# Designing a minibinder against a Falsiroseomonas bella protein

A lone histidine stands at the binding site of this target, a beta-lactamase-related domain-containing protein from Falsiroseomonas bella. The site is mostly helical, mixing nonpolar side chains with charged ones.

Target sequence, possibly one domain of the protein: MGLDSITHILADLLAGMDAQEVMLWRRAVPAPAELLCRVGRPADGALPFPDVENGFAGTRFTEQGHLALAALDAPGGLLVIAARRDAPFGDRDAKALRSVLHALAVSKI

Starting minibinder, 67 residues: LTEDDRKQLRAFRRVKREAERFIARVKDPQFKSDLKSLLKELEKNPLGKKAEAGIRRLAFIIREGSQ

Predicted structure:
Amino acid sequence: MGLDSITHILADLLAGMDAQEVMLWRRAVPAPAELLCRVGRPADGALPFPDVENGFAGTRFTEQGHLALAALDAPGGLLVIAARRDAPFGDRDAKALRSVLHALAVSKI
Amino acid sequence: LTEDDRKQLRAFRRVKREAERFIARVKDPQFKSDLKSLLKELEKNPLGKKAEAGIRRLAFIIREGSQ
Repeated sequence: MGLDSITHILADLLAGMDAQEVMLWRRAVPAPAELLCRVGRPADGALPFPDVENGFAGTRFTEQGHLALAALDAPGGLLVIAARRDAPFGDRDAKALRSVLHALAVSKI
Repeated sequence: LTEDDRKQLRAFRRVKREAERFIARVKDPQFKSDLKSLLKELEKNPLGKKAEAGIRRLAFIIREGSQ
């Protein structure tokens, strides 16, 4: 799967979730986390890599705004996806993110 | 309904049929549950720009999950 396809699915998430920003990371310990793709408007400064475990789907409130988050193990490492906006997300939003990670985990990214 | 709305409903009906077949084959209970929830949400409101993005997301998941 190429960067264009990843960008398109993140843009679909941005629109579908009313998010301001959507980000996808990969972490393969011991290497530092890598931002694979980002769409939307960045916060004032970079959002730090969310330290969440495999299978996580949930929400957080941070200095940069409200987050919906999901994480899932993939062959290349842990994939983490976050959506950010100024209003709270619900659990369904985090599960929507996790469903996309399931598809990405079986893809070559 | 507009012609754009009718096109979107036709697209949704196609994707829904494919999604139901794919979901029936999904073995991971978490993935299966997440997909059922997405489909149920789209069934309630399959029109508008947010739903259009959701339909494309569902089509993406099925396409990638089938490879």

Every structure and every effect on binding described here is predicted by computation, not measured. Each trial makes substitutions in the template, meaning the best design so far. The binder meets the target through its second and third helices.

## Q to D at position 30, F to L at position 31, E to D at position 41

On the binder's second helix, Q30 hydrogen-bonds to target R98 and H102, F31 rests against S99 and H102, and E41 grazes R92. What happens when all three change?

The variant is expected to be a stronger binder and becomes the template. D30 forms a salt bridge with R98, D41 forms one with R92, and L31 keeps the phenylalanine's partners. Binder K44 also no longer sits near the like charge of R92. Better charge pairing probably helps, though this trial cannot divide the credit.

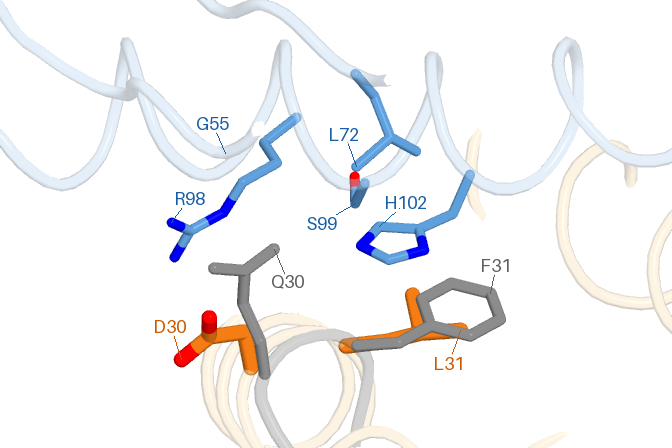
Q to D at position 30 and F to L at position 31 near target R98, S99 and H102, with old side chains gray, new ones orange and target residues blue. Each close-up shows one of several predicted models, with close polar atoms joined by dashes; a bond that most other predictions lack is treated as absent in the text.

## D to Q at position 30

Binder D30 lies against target R98 and pairs with its charge. What does restoring glutamine do?

A weaker binder is expected, so aspartate stays. Q30 still touches R98 but cannot form a salt bridge, which suggests that the negative charge matters here.

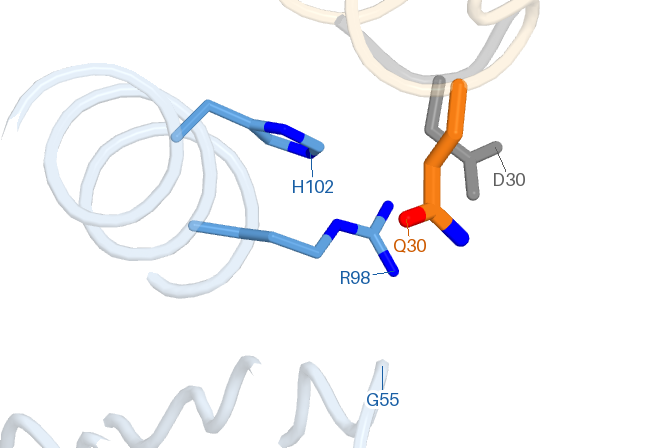
D to Q at position 30, beside target R98 and H102.

## L to S at position 31

Binder L31 rests against target S99 and H102. How does a small polar residue fare between these polar partners?

This design is expected to be a much weaker binder. S31 only brushes H102, and binder D30 loses its close fit against R98. Polar residues also offer surface to cover, and serine is probably too small to cover it.

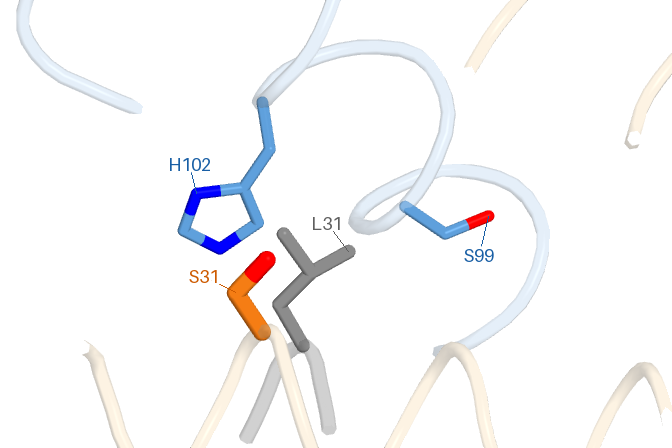
L to S at position 31, with target S99 and H102.

## D to S at position 28, R to A at position 57, R to H at position 63

D28, in a binder loop, touches target H102. On the third helix, R57 lies across target I9, L13 and V100, while R63 grazes S5. What follows from replacing them together?

The variant is expected to be a much weaker binder, and it finds no reliable placement on the target. Removing most of the side chain at position 57 could uncover a nonpolar patch, but any of the substitutions may contribute.

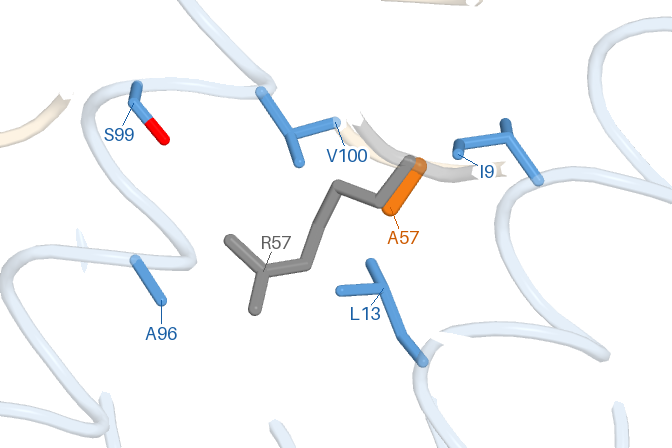
R to A at position 57, with target I9, L13 and V100.

## R to L at position 63

Binder R63 makes only glancing contact with target S5. What does leucine do in its place?

The prediction is for a much weaker binder. L63 has no consistent partner, and binder K50 stops resting against target D18. These small changes do not explain so large a loss.

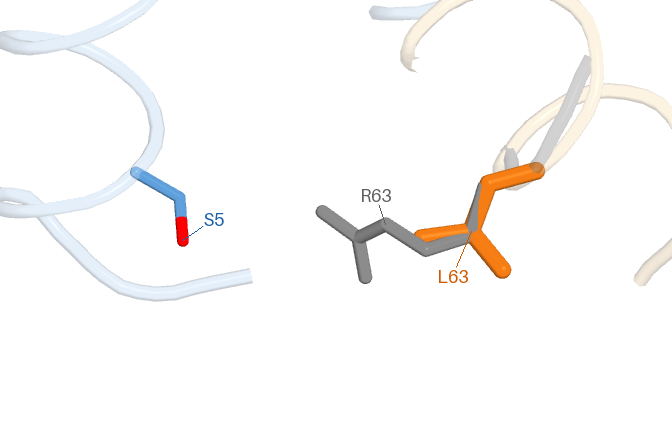
R to L at position 63, near target S5.

## L to M at position 31, R to M at position 56, R to Q at position 57

Binder L31 covers target S99 and H102, R56 forms a salt bridge with D12, and R57 spans I9, L13 and V100. How does this combination fare?

It is expected to be a much weaker binder, with no dependable bound structure. Methionine cannot pair with the charge of D12, and glutamine offers less reach over the nonpolar patch. Both are plausible costs, but neither can be separated from the change at position 31.

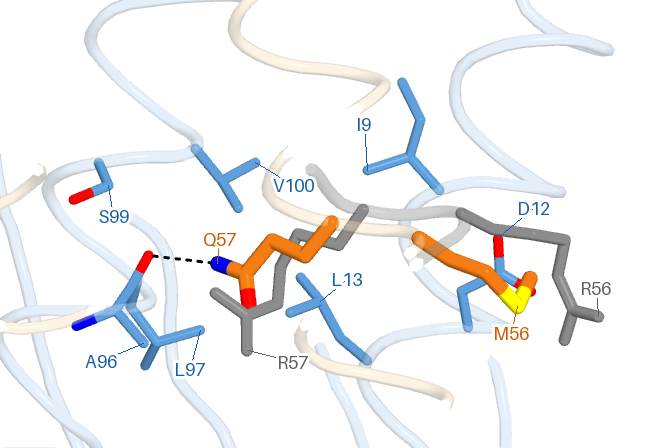
R to M at position 56 and R to Q at position 57, near target I9, D12, L13 and V100.

## D to P at position 41

Binder D41 forms a salt bridge with target R92. What is the effect of proline here?

A much weaker binder is expected. P41 touches R92 without pairing with its charge, and the bridge from binder D30 to R98 also disappears, although binder L38 gains contact with A96. Proline lacks the backbone hydrogen that a helix needs, so distortion may compound the lost charge.

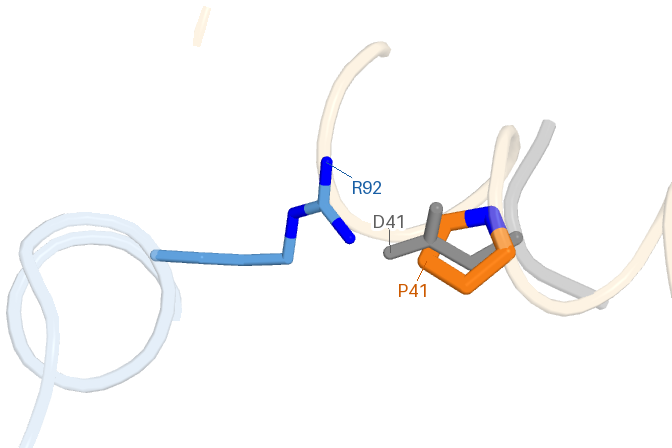
D to P at position 41, beside target R92.

## R to E at position 14

R14, on the binder's first helix, has no lasting contact with the target. What does reversing its charge do?

The result is expected to be a stronger binder, and E14 joins the template. It has no steady partner either, but binder R57 shifts away from target L13 and gains a hydrogen bond to S99. The contacts give no clear explanation, and the benefit may come indirectly through the binder's fold or overall charge.

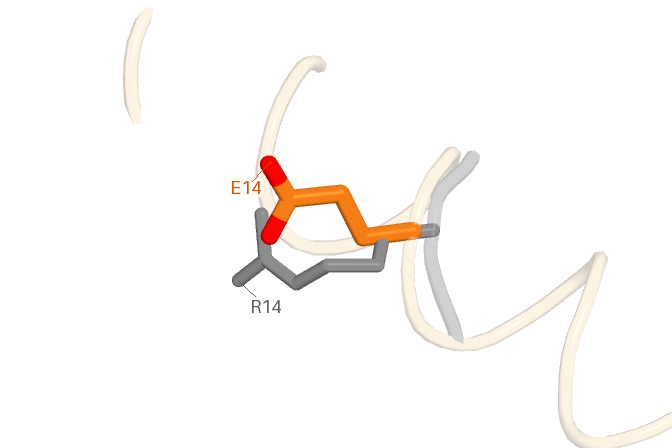
R to E at position 14, with no target residue close enough to draw.

## K to L at position 50, R to K at position 56, F to D at position 60

On the third helix, K50 forms a salt bridge with target D18 and R56 with D12, while F60 nestles among M1, I9, A103 and L104. What do these substitutions do together?

The design is expected to be a much weaker binder and has no trustworthy docked position. Putting a charge in the nonpolar pocket of F60 looks costly. However, leucine also removes the charge facing D18 and lysine shortens the reach toward D12, so the cause remains uncertain.

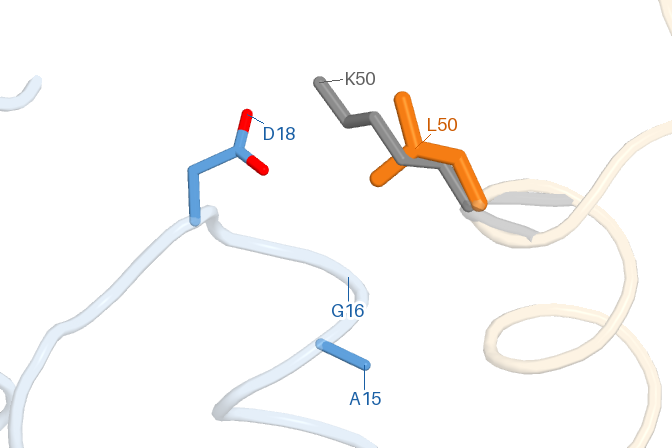
K to L at position 50 near target A15, G16 and D18, with the variant laid onto the earlier design's pose.

## R to I at position 57

In the current template, binder R57 touches target I9, A96 and V100 and hydrogen-bonds to S99. How does isoleucine compare?

This variant is expected to be a stronger binder and takes over as the template. I57 settles against I9, D12 and L13. Other binder residues gain contacts too: K50 with G16, A53 with A15, and I61 with V100. A compact hydrophobic side chain probably suits this patch better than a long charged one, letting the helix seat more closely.

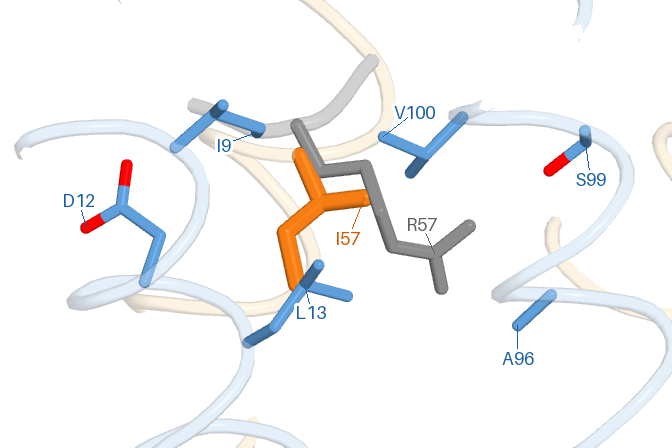
R to I at position 57, among target I9, D12, L13, S99 and V100.

## I to L at position 61

Binder I61 lies against target S99 and V100. What happens with its isomer, leucine?

The variant is expected to be a much weaker binder. L61 keeps the same partners, but neighboring F60 loses touch with target L104. Leucine branches farther from the backbone, and that shape may nudge the phenylalanine out of its best fit.

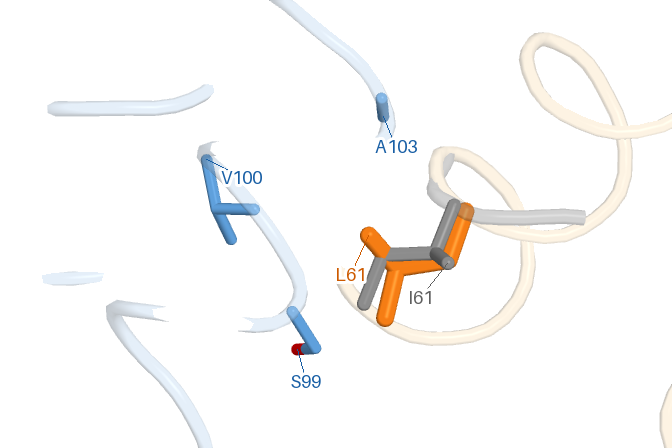
I to L at position 61, with target S99, V100 and A103.

## I to A at position 57

Binder I57 contacts target I9, D12 and L13. How does the smaller alanine fare?

A much weaker binder is expected, and no convincing complex emerges. With only this position changed, the likely lesson is that being nonpolar is insufficient: the side chain also needs enough bulk to cover the patch.

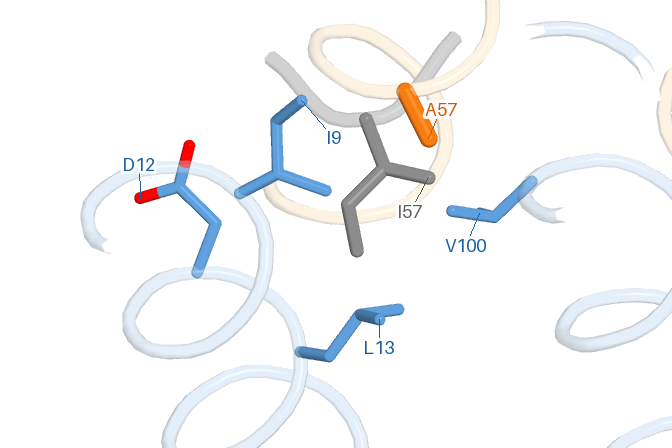
I to A at position 57, near target I9, D12, L13 and V100.

## I to V at position 61

Binder I61 meets target S99 and V100. What does trimming it to valine do?

Predicted binding is about the same, and the template keeps isoleucine. V61 retains both partners. Binder S33 and D34 gain polar contacts with K95, while E64 loses touch with A103. Valine and isoleucine both branch next to the backbone, which may be why they suit a spot that leucine does not.

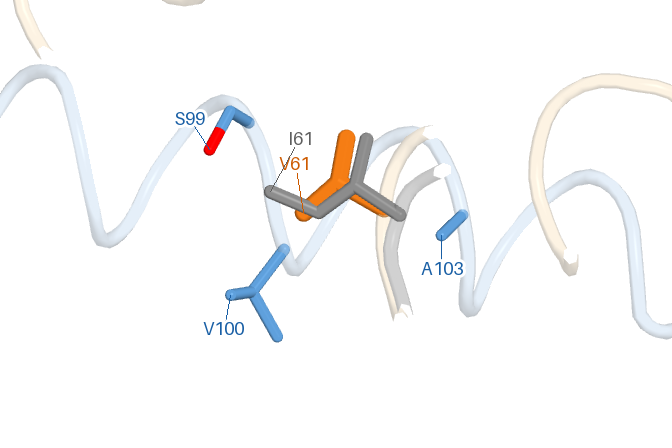
I to V at position 61, with target S99, V100 and A103.

## L to I at position 31

Binder L31 sits against target S99 and H102. What does moving its branch point do?

The variant is expected to be an equally strong binder, or nearly so, and leucine remains. I31 touches R98 and H102, while binder L35 takes up contact with S99. Binder E64 loses its hydrogen bond to S107 amid other small shifts. Given the serine result, bulk seems to matter more here than exact shape.

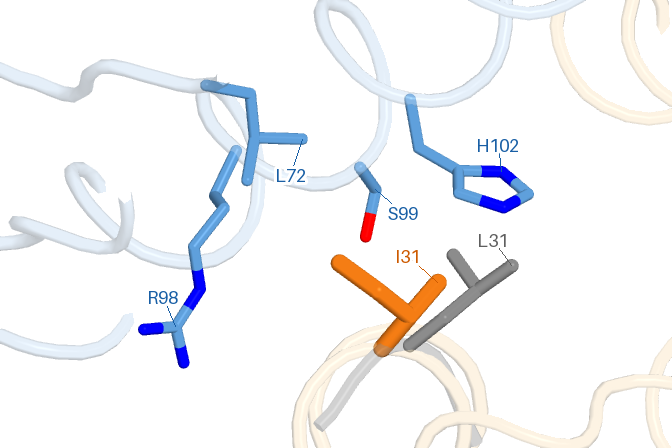
L to I at position 31, beside target R98, S99 and H102.

## L to H at position 35

L35, on the binder's second helix, just reaches target S99. What does histidine do there?

Little change in binding is expected, so the template stands. H35 rests against S99 and H102 and hydrogen-bonds to both, but binder L31 loses contact with S99 and D30 fits less closely against R98. The gains and losses may simply cancel.

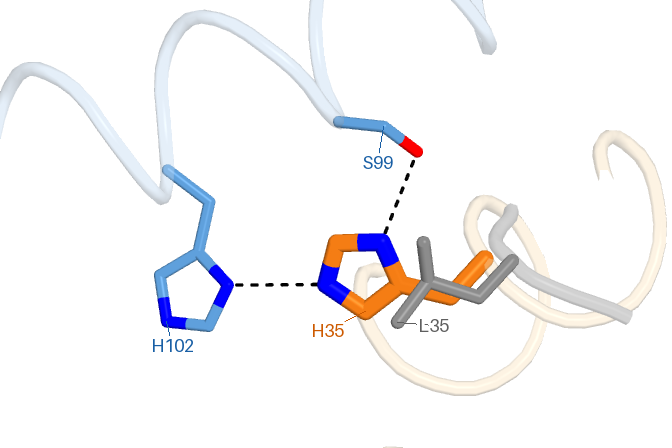
L to H at position 35, with target S99 and H102.

## E to M at position 64

Near the end of the third helix, binder E64 touches target M1 and A103 and hydrogen-bonds to S107. How does methionine compare?

It is expected to be a binder of similar strength, and glutamate is kept. M64 preserves the contacts with M1 and A103 without the hydrogen bond. That bond appears dispensable when another long side chain covers the same surface.

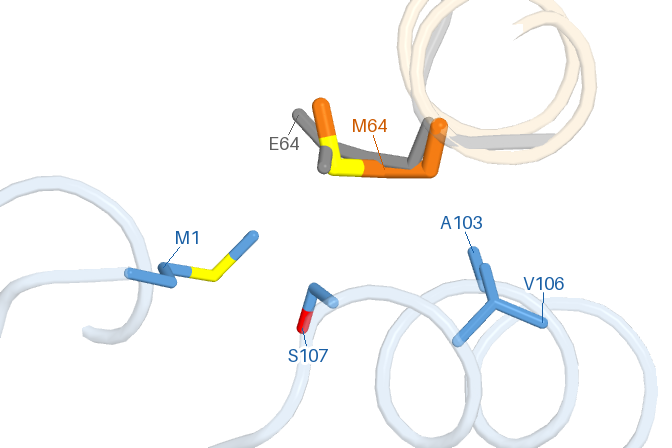
E to M at position 64, near target M1, A103 and S107.

## A to Y at position 53, F to Y at position 60, I to V at position 61

Binder A53 sits against target D12 and A15, F60 among M1, I9, A103 and L104, and I61 against S99 and V100. What comes of changing them together?

This combination is expected to be a much weaker binder. Y53 extends to G16 and V61 keeps its partners, but Y60 misses L104, and binder E64 loses its hydrogen bond to S107. Valine alone made little difference, so suspicion falls on the tyrosines. Y53 may crowd the interface, or the hydroxyl of Y60 may fit poorly in a nonpolar pocket.

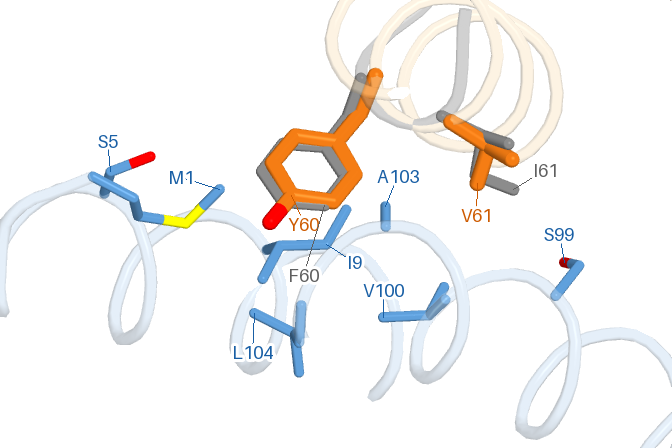
F to Y at position 60 and I to V at position 61, among target M1, I9, S99, V100, A103 and L104.

## L to P at position 35

Binder L35 lightly touches target S99. What does proline do at this helical position?

The design is expected to be a weaker binder and is set aside. P35 still only skims S99. Binder S37 gains a hydrogen bond to R92, but L31 loses contact with S99 and E64 with A103. Since histidine is tolerated here, a disturbed helix is the likelier cause.

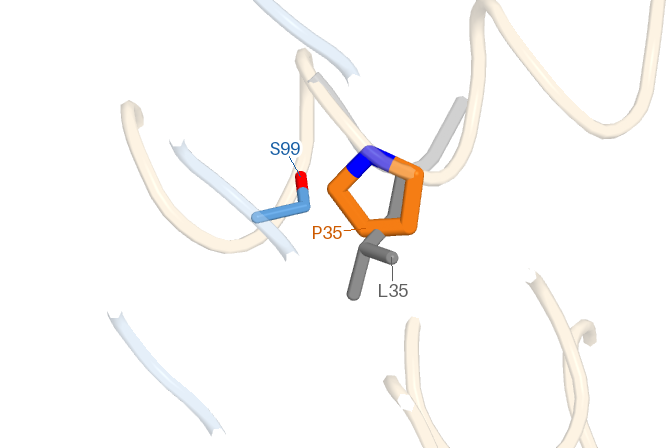
L to P at position 35, near target S99.

## The final design

The best design is the template that adds I57 to the earlier E14, D30, L31 and D41. It is expected to be a much stronger binder than the start, and its interface is predicted with confidence.

Final sequence: LTEDDRKQLRAFREVKREAERFIARVKDPDLKSDLKSLLKDLEKNPLGKKAEAGIRILAFIIREGSQ

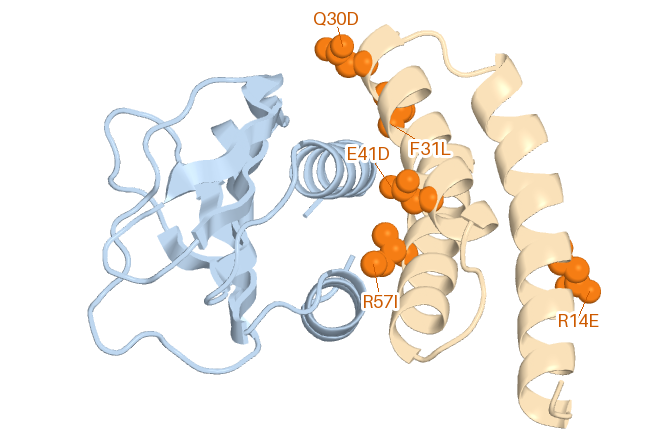
The final complex, with the target pale blue, the binder pale orange and side chains that differ from the start shown as orange spheres.

## What this target wants from a binder

The predictions favor a hydrophobic center on the binder's third helix. Isoleucine at position 57 covers target I9 and L13, and phenylalanine at position 60 sits among M1, I9, A103 and L104, although it is never varied alone. Position 61 suits isoleucine or valine against S99 and V100. On the second helix, position 31 needs the bulk of leucine or isoleucine beside target H102.

Around this center, the predictions favor complementary charges: aspartate at position 30 near target R98 and at position 41 facing R92. In the final model, D30 only rests against R98, with binder D34 supplying the salt bridge. Binder R56 pairs with target D12, though its contribution is not isolated. Glutamate at position 14 is favored for unclear reasons, while position 35 accepts histidine and position 64 methionine.

The predictions argue against small side chains at positions 31 and 57, leucine at positions 61 and 63, and proline at positions 35 and 41. Aspartate at position 60 and tyrosine at positions 53 and 60 also call for caution, although they appear only in combinations.